Student: The target is an ACT domain-containing protein from Thermoprotei.

Target sequence: MGRDLRGGVKPIETFRIDRSPELEAKNIARELCSKKMVSLLIKVSDQSVLDRVIKALIREGVSIFAADNKEDIVILYLTRRDKKGCSELVSSL

Starting minibinder: NDLAFSSMIIQYLQLIQKYYKMNDKKEKKKIFKEIIKKYKEILKRASGDHKEIIKQLFKDFIELIPDEPKPDEFEEFLSQ

Predicted complex (target, then binder):
């Protein structure tokens, strides 16, 4: 009766756009210096935001390797191609 | 317009997710062909910065993501 589902599944850290796509992309690029994958949840209420997000992520060297789209929510799955530039991003903190 | 392009990119990335989650070799080959077809469709319709975006996404798919060691978080993604 007390079967406890011990999920051995590690949750992927999920980020949201707090201020702007460009600032969030910089934050995600920094997070990916120490994490191998994160996700970004976008509520598509302004359809131009998605184009800005994609451009900002690519500019910061973030790879977008998959997406889900459920109702008005898009989830992007993100990693870094390499760690170039991470010493500058991380050490300034 | 930007909206139409963003929708095509999401459809493309959903195909890539489908590819990664497929275990059957014959079905993976079919999905890979669908990805190539979608890439070419987007590339034809894209202009300016949109061409560079889809080219970068395709390059990431072909060269980096399938061959990289998979982190624990990626294995979770695959199990979903």

All structures and binding effects here are computational predictions, not experimental measurements.

Does mutating the binder's isoleucine 10 to glutamate and glutamate 76 to serine cost us any binding?

Tutor: Yes, predicted binding drops sharply. Ile10 packs against the target's Leu50 and Val74, while Glu10 keeps only Val74. Ser76 gives up Glu76's contact with target Val9 and hydrogen bond to the target's Ile12 backbone. A charge on a hydrophobic patch is probably costly, though either mutation could contribute. The start remains the running best.

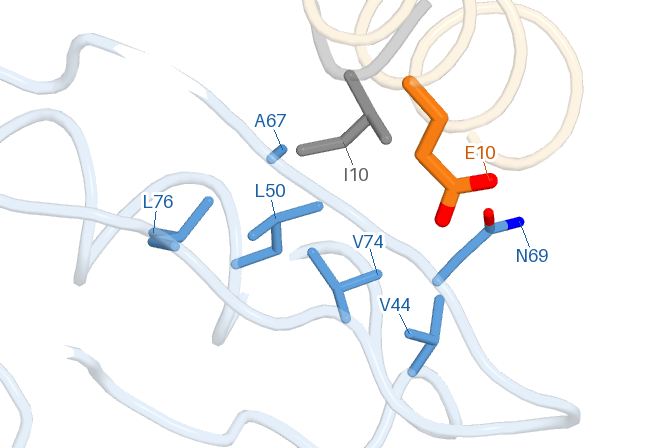
Isoleucine 10 to glutamate near target Leu50 and Val74, with the old side chain gray, the new one orange and target residues blue. In every panel, a dashed line is a polar contact in that particular model; the description keeps to bonds found in a majority of the models.

Student: How does glutamine 56 to tyrosine with proline 71 to valine fare against the running best?

Tutor: It fares worse in the predictions. Tyr56, in the third helix, lies against target Ile58 just as glutamine does. Val71 loses proline's contact with target Lys36 and may loosen its loop. New contacts elsewhere apparently fail to compensate.

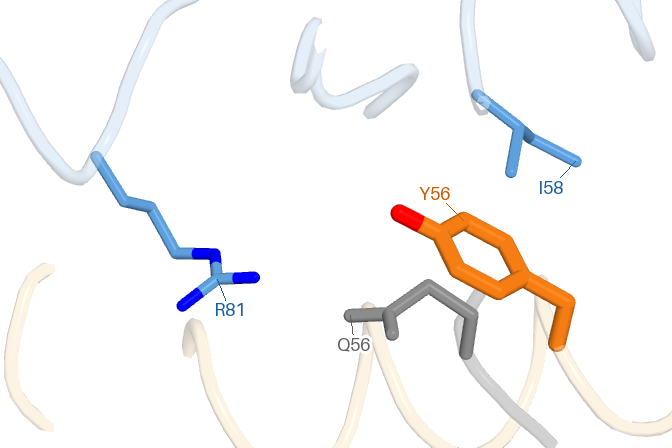
Glutamine 56 to tyrosine, with target Ile58 and Arg81.

Student: Are isoleucine 9 to methionine, isoleucine 16 to threonine, aspartate 60 to glutamine and glutamate 63 to tyrosine together predicted to strengthen or weaken binding?

Tutor: They are predicted to weaken it greatly. Asp60 and Glu63 both form salt bridges with target Arg81, Asp60 hydrogen-bonds to target Ser63, and Ile9 rests on target Ile54. None of the replacements holds a steady contact, and the binder shifts. Removing the acids that balance the arginine is a plausible cause.

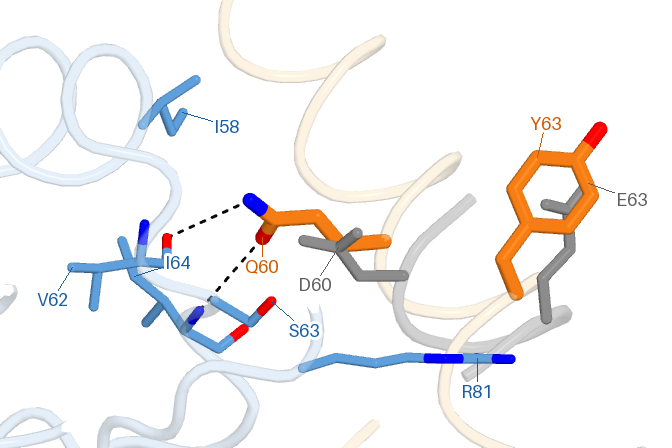
Aspartate 60 to glutamine and glutamate 63 to tyrosine, with target Ser63 and Arg81.

Student: With aspartate 2 to glycine, isoleucine 9 to lysine, lysine 59 to arginine and aspartate 72 to asparagine, would the complex be more or less stable?

Tutor: Much less stable, as modelled. Lys9 trades hydrophobic packing on target Ile54 for a salt bridge to target Asp51. Gly2 only grazes that aspartate, Arg59 loses Lys59's contact with target Arg81, and the binder moves. The new charge pair does not rescue the combination.

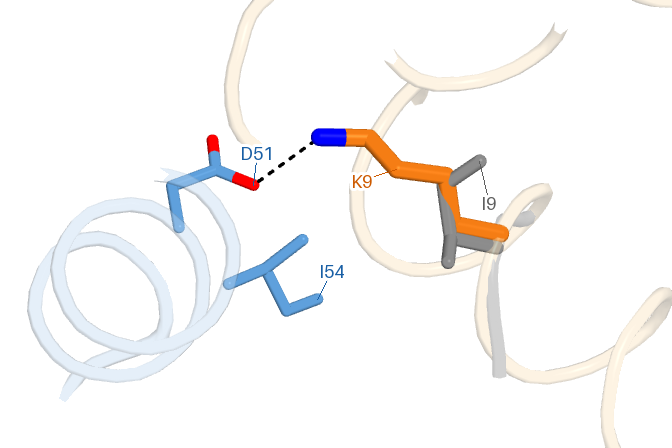
Isoleucine 9 to lysine, with target Asp51 and Ile54.

Student: Is the design with leucine 3 to asparagine and isoleucine 53 to lysine a stronger binder than the running best?

Tutor: No, it is predicted to be far weaker, and its placement is too uncertain to read contacts. In the running best, Leu3 touches target Gln47, and Ile53 lies against target Lys55 and Ile58. Lysine there would put a positive charge beside another, which may be the trouble.

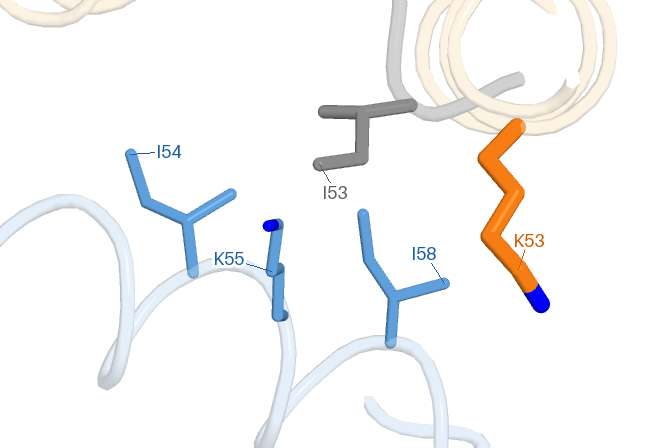
Isoleucine 53 to lysine laid onto the earlier pose, with target Ile54, Lys55 and Ile58.

Student: Do aspartate 72 to glutamate and phenylalanine 74 to tyrosine cost us anything?

Tutor: No, predicted binding holds, and the running best stays. Asp72, in a loop, hardly reaches the target, and Glu72 has no lasting contact. Tyr74 loses phenylalanine's packing on target Met37 and Phe65, suggesting that this part of the fourth helix contributes little.

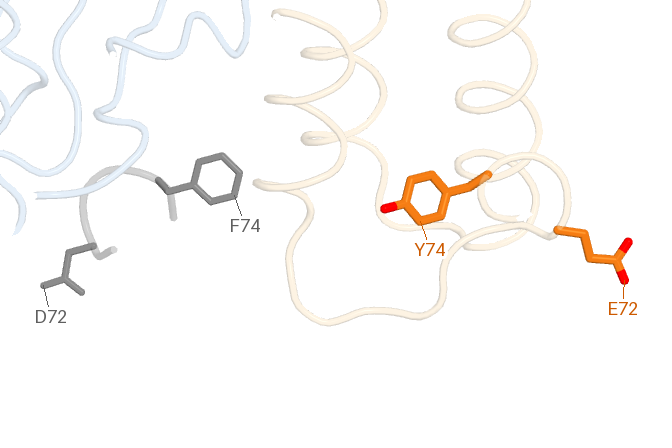
Phenylalanine 74 to tyrosine and aspartate 72 to glutamate, with the old binder laid onto the new pose and no target residue close enough to draw.

Student: How does phenylalanine 77 to leucine with serine 79 to methionine compare?

Tutor: About equally in the predictions, so neither is kept. The binder's Phe77 contacts target Phe65, Ala66 and Tyr77, whereas Leu77 touches target Ile12. Position 79 engages the target in neither form. Again the fourth helix seems tolerant.

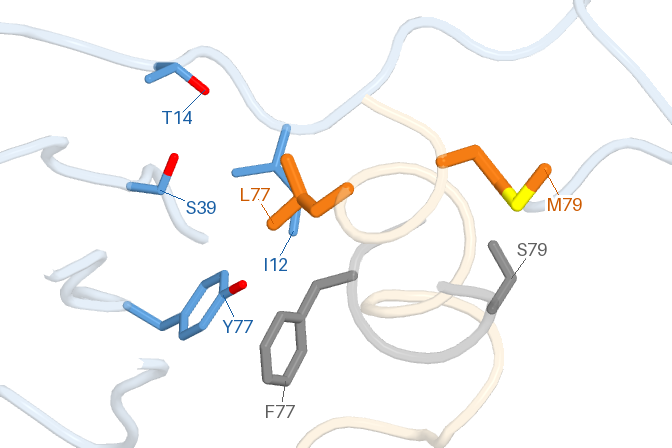
Phenylalanine 77 to leucine and serine 79 to methionine, with the old binder laid onto the new pose near target Ile12 and Tyr77.

Student: Would histidine 50 to tyrosine, glutamine 56 to tryptophan, aspartate 60 to glutamine and glutamate 63 to leucine strengthen or weaken binding?

Tutor: They are predicted to weaken it severely, leaving no reliable binding arrangement. They replace His50, which hydrogen-bonds to target Asp51, Gln56, which sits on target Ile58, and both acids facing target Arg81. This polar face of the third helix probably matters, but the individual effects cannot be separated.

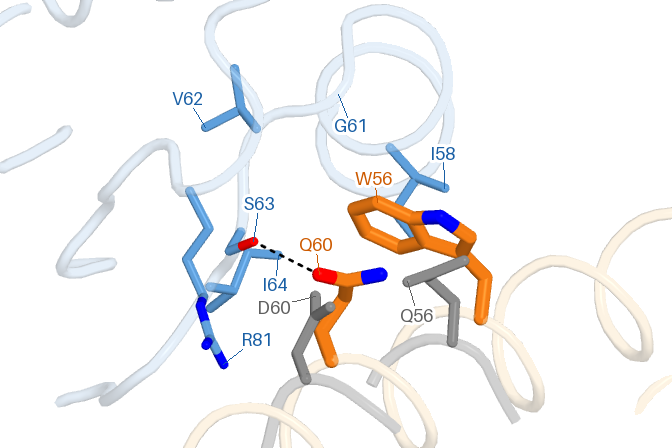
Glutamine 56 to tryptophan and aspartate 60 to glutamine, with target Ile58, Ser63 and Arg81.

Student: If aspartate 2 to leucine and serine 6 to leucine went in, would the complex be more or less stable?

Tutor: More stable, by prediction, and this becomes the running best. Asp2 sits close to the like charge of target Asp51, while Leu2 packs against that residue and target Gln47. Ser6 touches only target Leu50, but Leu6 also reaches Gln47 and Asp51. Relieved repulsion and fuller coverage of this target helix probably both help, even though the binder's Ile9 loses target Ile54 and its Ile10 loses target Leu50.

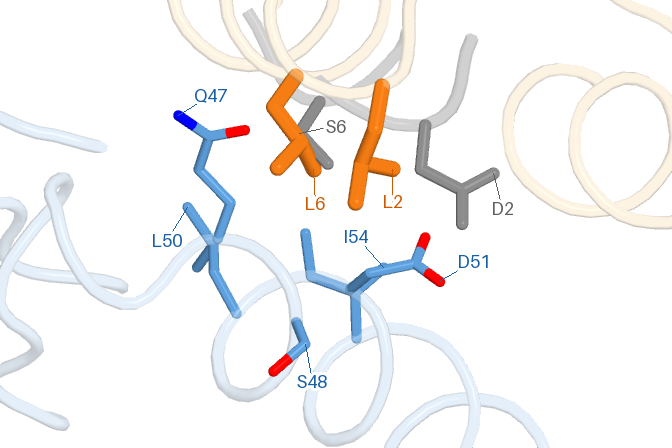
Serine 6 to leucine and aspartate 2 to leucine, with target Gln47, Leu50 and Asp51.

Student: Does glutamine 17 to lysine with leucine 64 to methionine give a stronger binder?

Tutor: Yes, stronger in the predictions, and both are carried forward. Lys17 keeps glutamine's contact with target Ala66 and adds packing and a salt bridge with target Asp68. Leu64 only brushes target Ser63 and Phe65, whereas the longer, flexible Met64 settles against Phe65 and Thr79. Either could account for the gain.

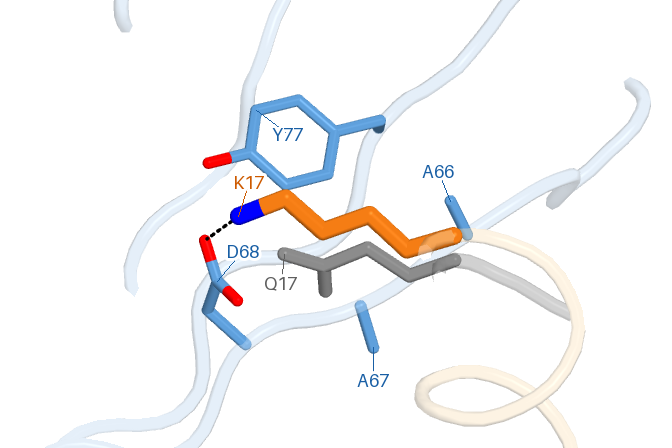
Glutamine 17 to lysine, with target Ala66 and Asp68.

Student: Do lysine 17 to isoleucine and methionine 64 to phenylalanine cost us binding?

Tutor: Yes, the predicted loss is large. Ile17 still touches target Ala66 but cannot form the salt bridge to Asp68. The rigid Phe64 keeps target Thr79 and loses Phe65. Charge and fit appear to matter more here than hydrophobicity alone.

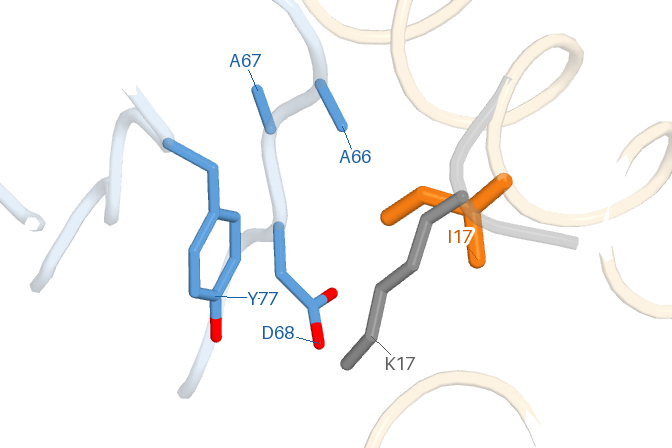
Lysine 17 to isoleucine, with target Ala66 and Asp68.

Student: How does a design with phenylalanine 5 to tyrosine, isoleucine 16 to asparagine, isoleucine 53 to valine and glutamate 73 to phenylalanine fare?

Tutor: It fares better in the predictions and becomes the running best. Tyr5 now skims target Asp51, Asn16 grazes target Phe65 as isoleucine does, and Phe73 makes no steady contact. Val53 keeps target Ile58 but lets go of Ile54 and Lys55. These contacts do not explain the gain.

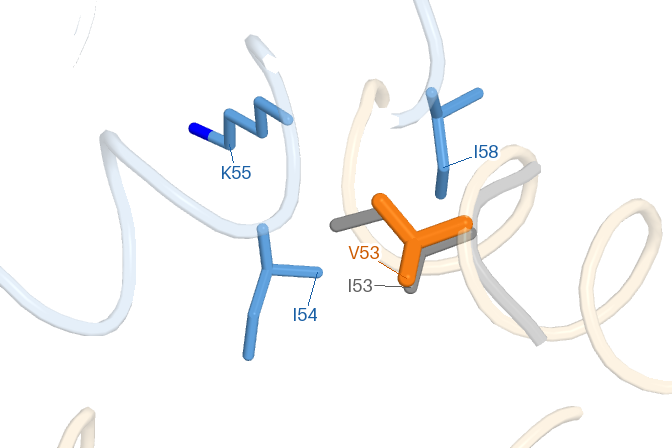
Isoleucine 53 to valine, with target Ile54, Lys55 and Ile58.

Student: Are leucine 2 to glutamine and leucine 13 to phenylalanine expected to strengthen or weaken binding?

Tutor: They are expected to weaken it greatly. Gln2 loses leucine's hold on target Gln47 and Asp51. Leu13 lies on a target strand at Ile64, Ala66 and Ala67, with a backbone hydrogen bond to Ala67. Phe13 keeps the packing but loses that bond, while the binder's Val53 and Leu57 slip off target Ile58 and Ile64. The larger ring may wedge the surfaces apart.

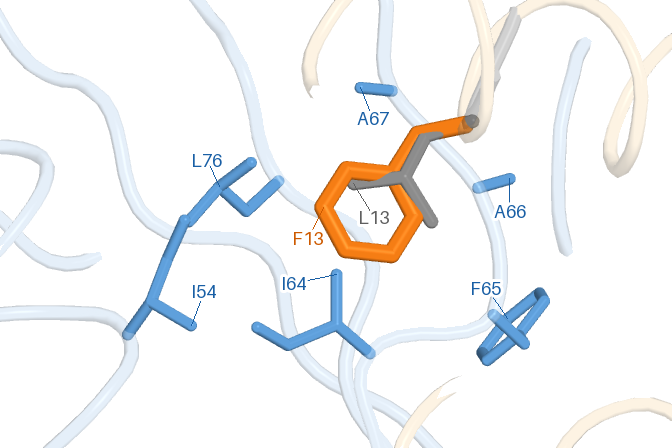
Leucine 13 to phenylalanine, with target Ile64, Ala66 and Ala67.

Student: Would leucine 3 to alanine and glutamine 14 to lysine make the complex more or less stable?

Tutor: About equally stable, as computed, so the running best is unchanged. Ala3 gives up most of leucine's contact with target Gln47. Lys14 hydrogen-bonds to target Asn69, which glutamine only brushes, but the binder's Lys17 stops packing on target Asp68. These effects may be small or may cancel.

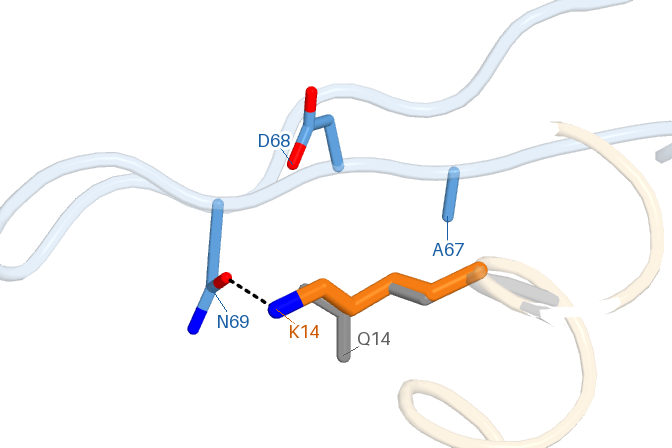
Glutamine 14 to lysine, with target Ala67, Asp68 and Asn69.

Student: Is a design with leucine 13 to phenylalanine, tyrosine 20 to phenylalanine, aspartate 60 to glycine and phenylalanine 77 to methionine stronger?

Tutor: No, it is predicted to be much weaker. Phe13 again lacks the backbone bond to target Ala67, Phe20 loses tyrosine's contact with target Phe65, and Gly60 abandons target Ser63 and Arg81. The binder shifts, pulling its Leu2 off the target. Met77 gains packing on target Met37, Phe65 and Thr79, apparently too little to compensate.

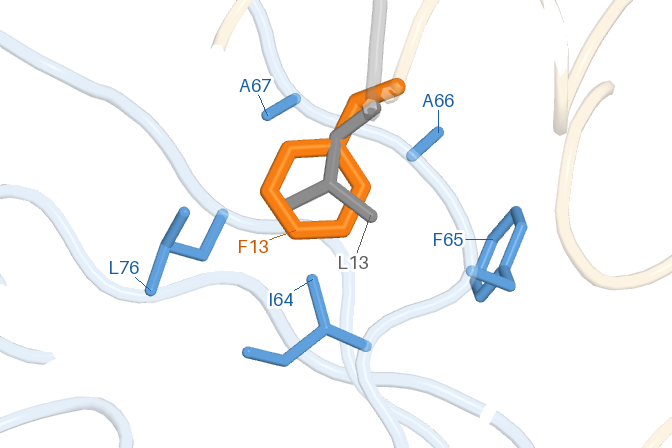
Leucine 13 to phenylalanine, with target Ile64, Phe65, Ala66 and Ala67.

Student: Is there a cost to aspartate 72 to lysine and phenylalanine 77 to tryptophan?

Tutor: No, predicted binding holds, and the running best stays. Position 72 has no stable contact with either charge, nor does Phe77 in the running best. Trp77 spreads over target Ile12, Met37, Phe65, Ala66 and Tyr77, yet this extra packing brings no clear benefit.

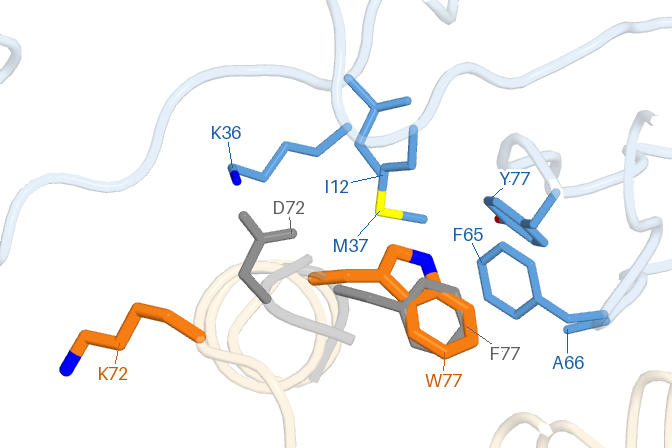
Phenylalanine 77 to tryptophan and aspartate 72 to lysine, with target Ile12, Met37, Phe65 and Tyr77.

Student: How do leucine 2 to histidine, leucine 13 to valine, valine 53 to leucine and phenylalanine 74 to tyrosine fare together?

Tutor: Far worse in the predictions, with no dependable placement on the target. Tyr74 is tolerated in an earlier design, so suspicion falls on replacing Leu2 at target Gln47 and Asp51, Leu13 on the target strand, or Val53 at target Ile58. The shorter, branched Val13 may fit that strand poorly.

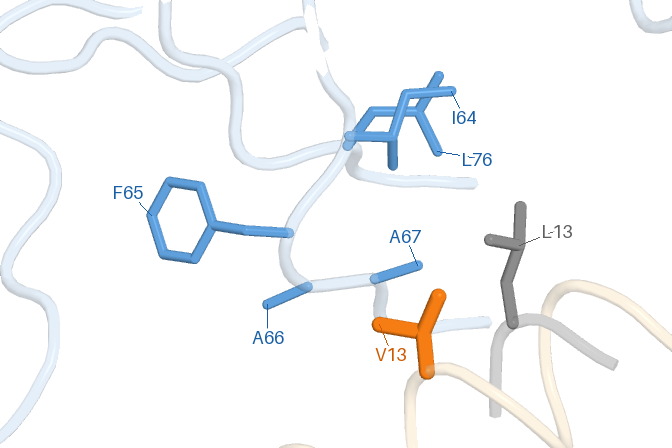
Leucine 13 to valine, with target Ile64, Ala66 and Ala67.

Student: Which design is best overall?

Tutor: The one that adds Leu2, Tyr5, Leu6, Asn16, Lys17, Val53, Met64 and Phe73 to the start. Its predicted binding is far better, and its interface is modelled with confidence.

Final sequence: NLLAYLSMIIQYLQLNKKYYKMNDKKEKKKIFKEIIKKYKEILKRASGDHKEVIKQLFKDFIEMIPDEPKPDFFEEFLSQ

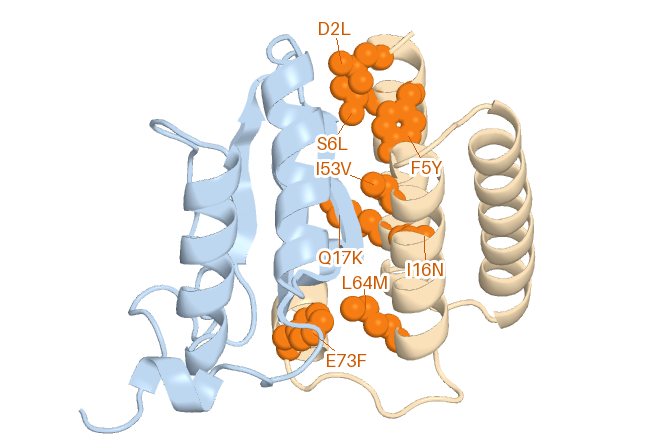
The final complex, with the target pale blue, the binder pale orange and side chains that differ from the start as orange spheres.

Student: What does this target want from a binder?

Tutor: The predictions favor an interface carried by the binder's first and third helices, though mutations come in groups, so each position's role is inferred. On the first helix, they favor leucines at 2 and 6 against target Gln47, Leu50 and Asp51, hydrophobic Ile10 on target Val74, and Leu13 along the target strand from Ile64 to Ala67. Positive Lys17 pairs with target Asp68, and Tyr20 meets target Phe65.

On the third helix, they favor His50 bonding to target Asp51, compact Val53 and Gln56 at target Ile58, Leu57 on target Ile64, acidic Asp60 at target Ser63 and Arg81, and flexible Met64 against target Phe65.

They argue against charges at binder positions 9, 10 and 53, polar residues at 2, resizing Leu13, aromatics at 56, and giving up the charges of Lys17 or Asp60. Binder positions 72, 74 and 77 tolerate the changes tried, with no clear predicted gain from extra packing at 77.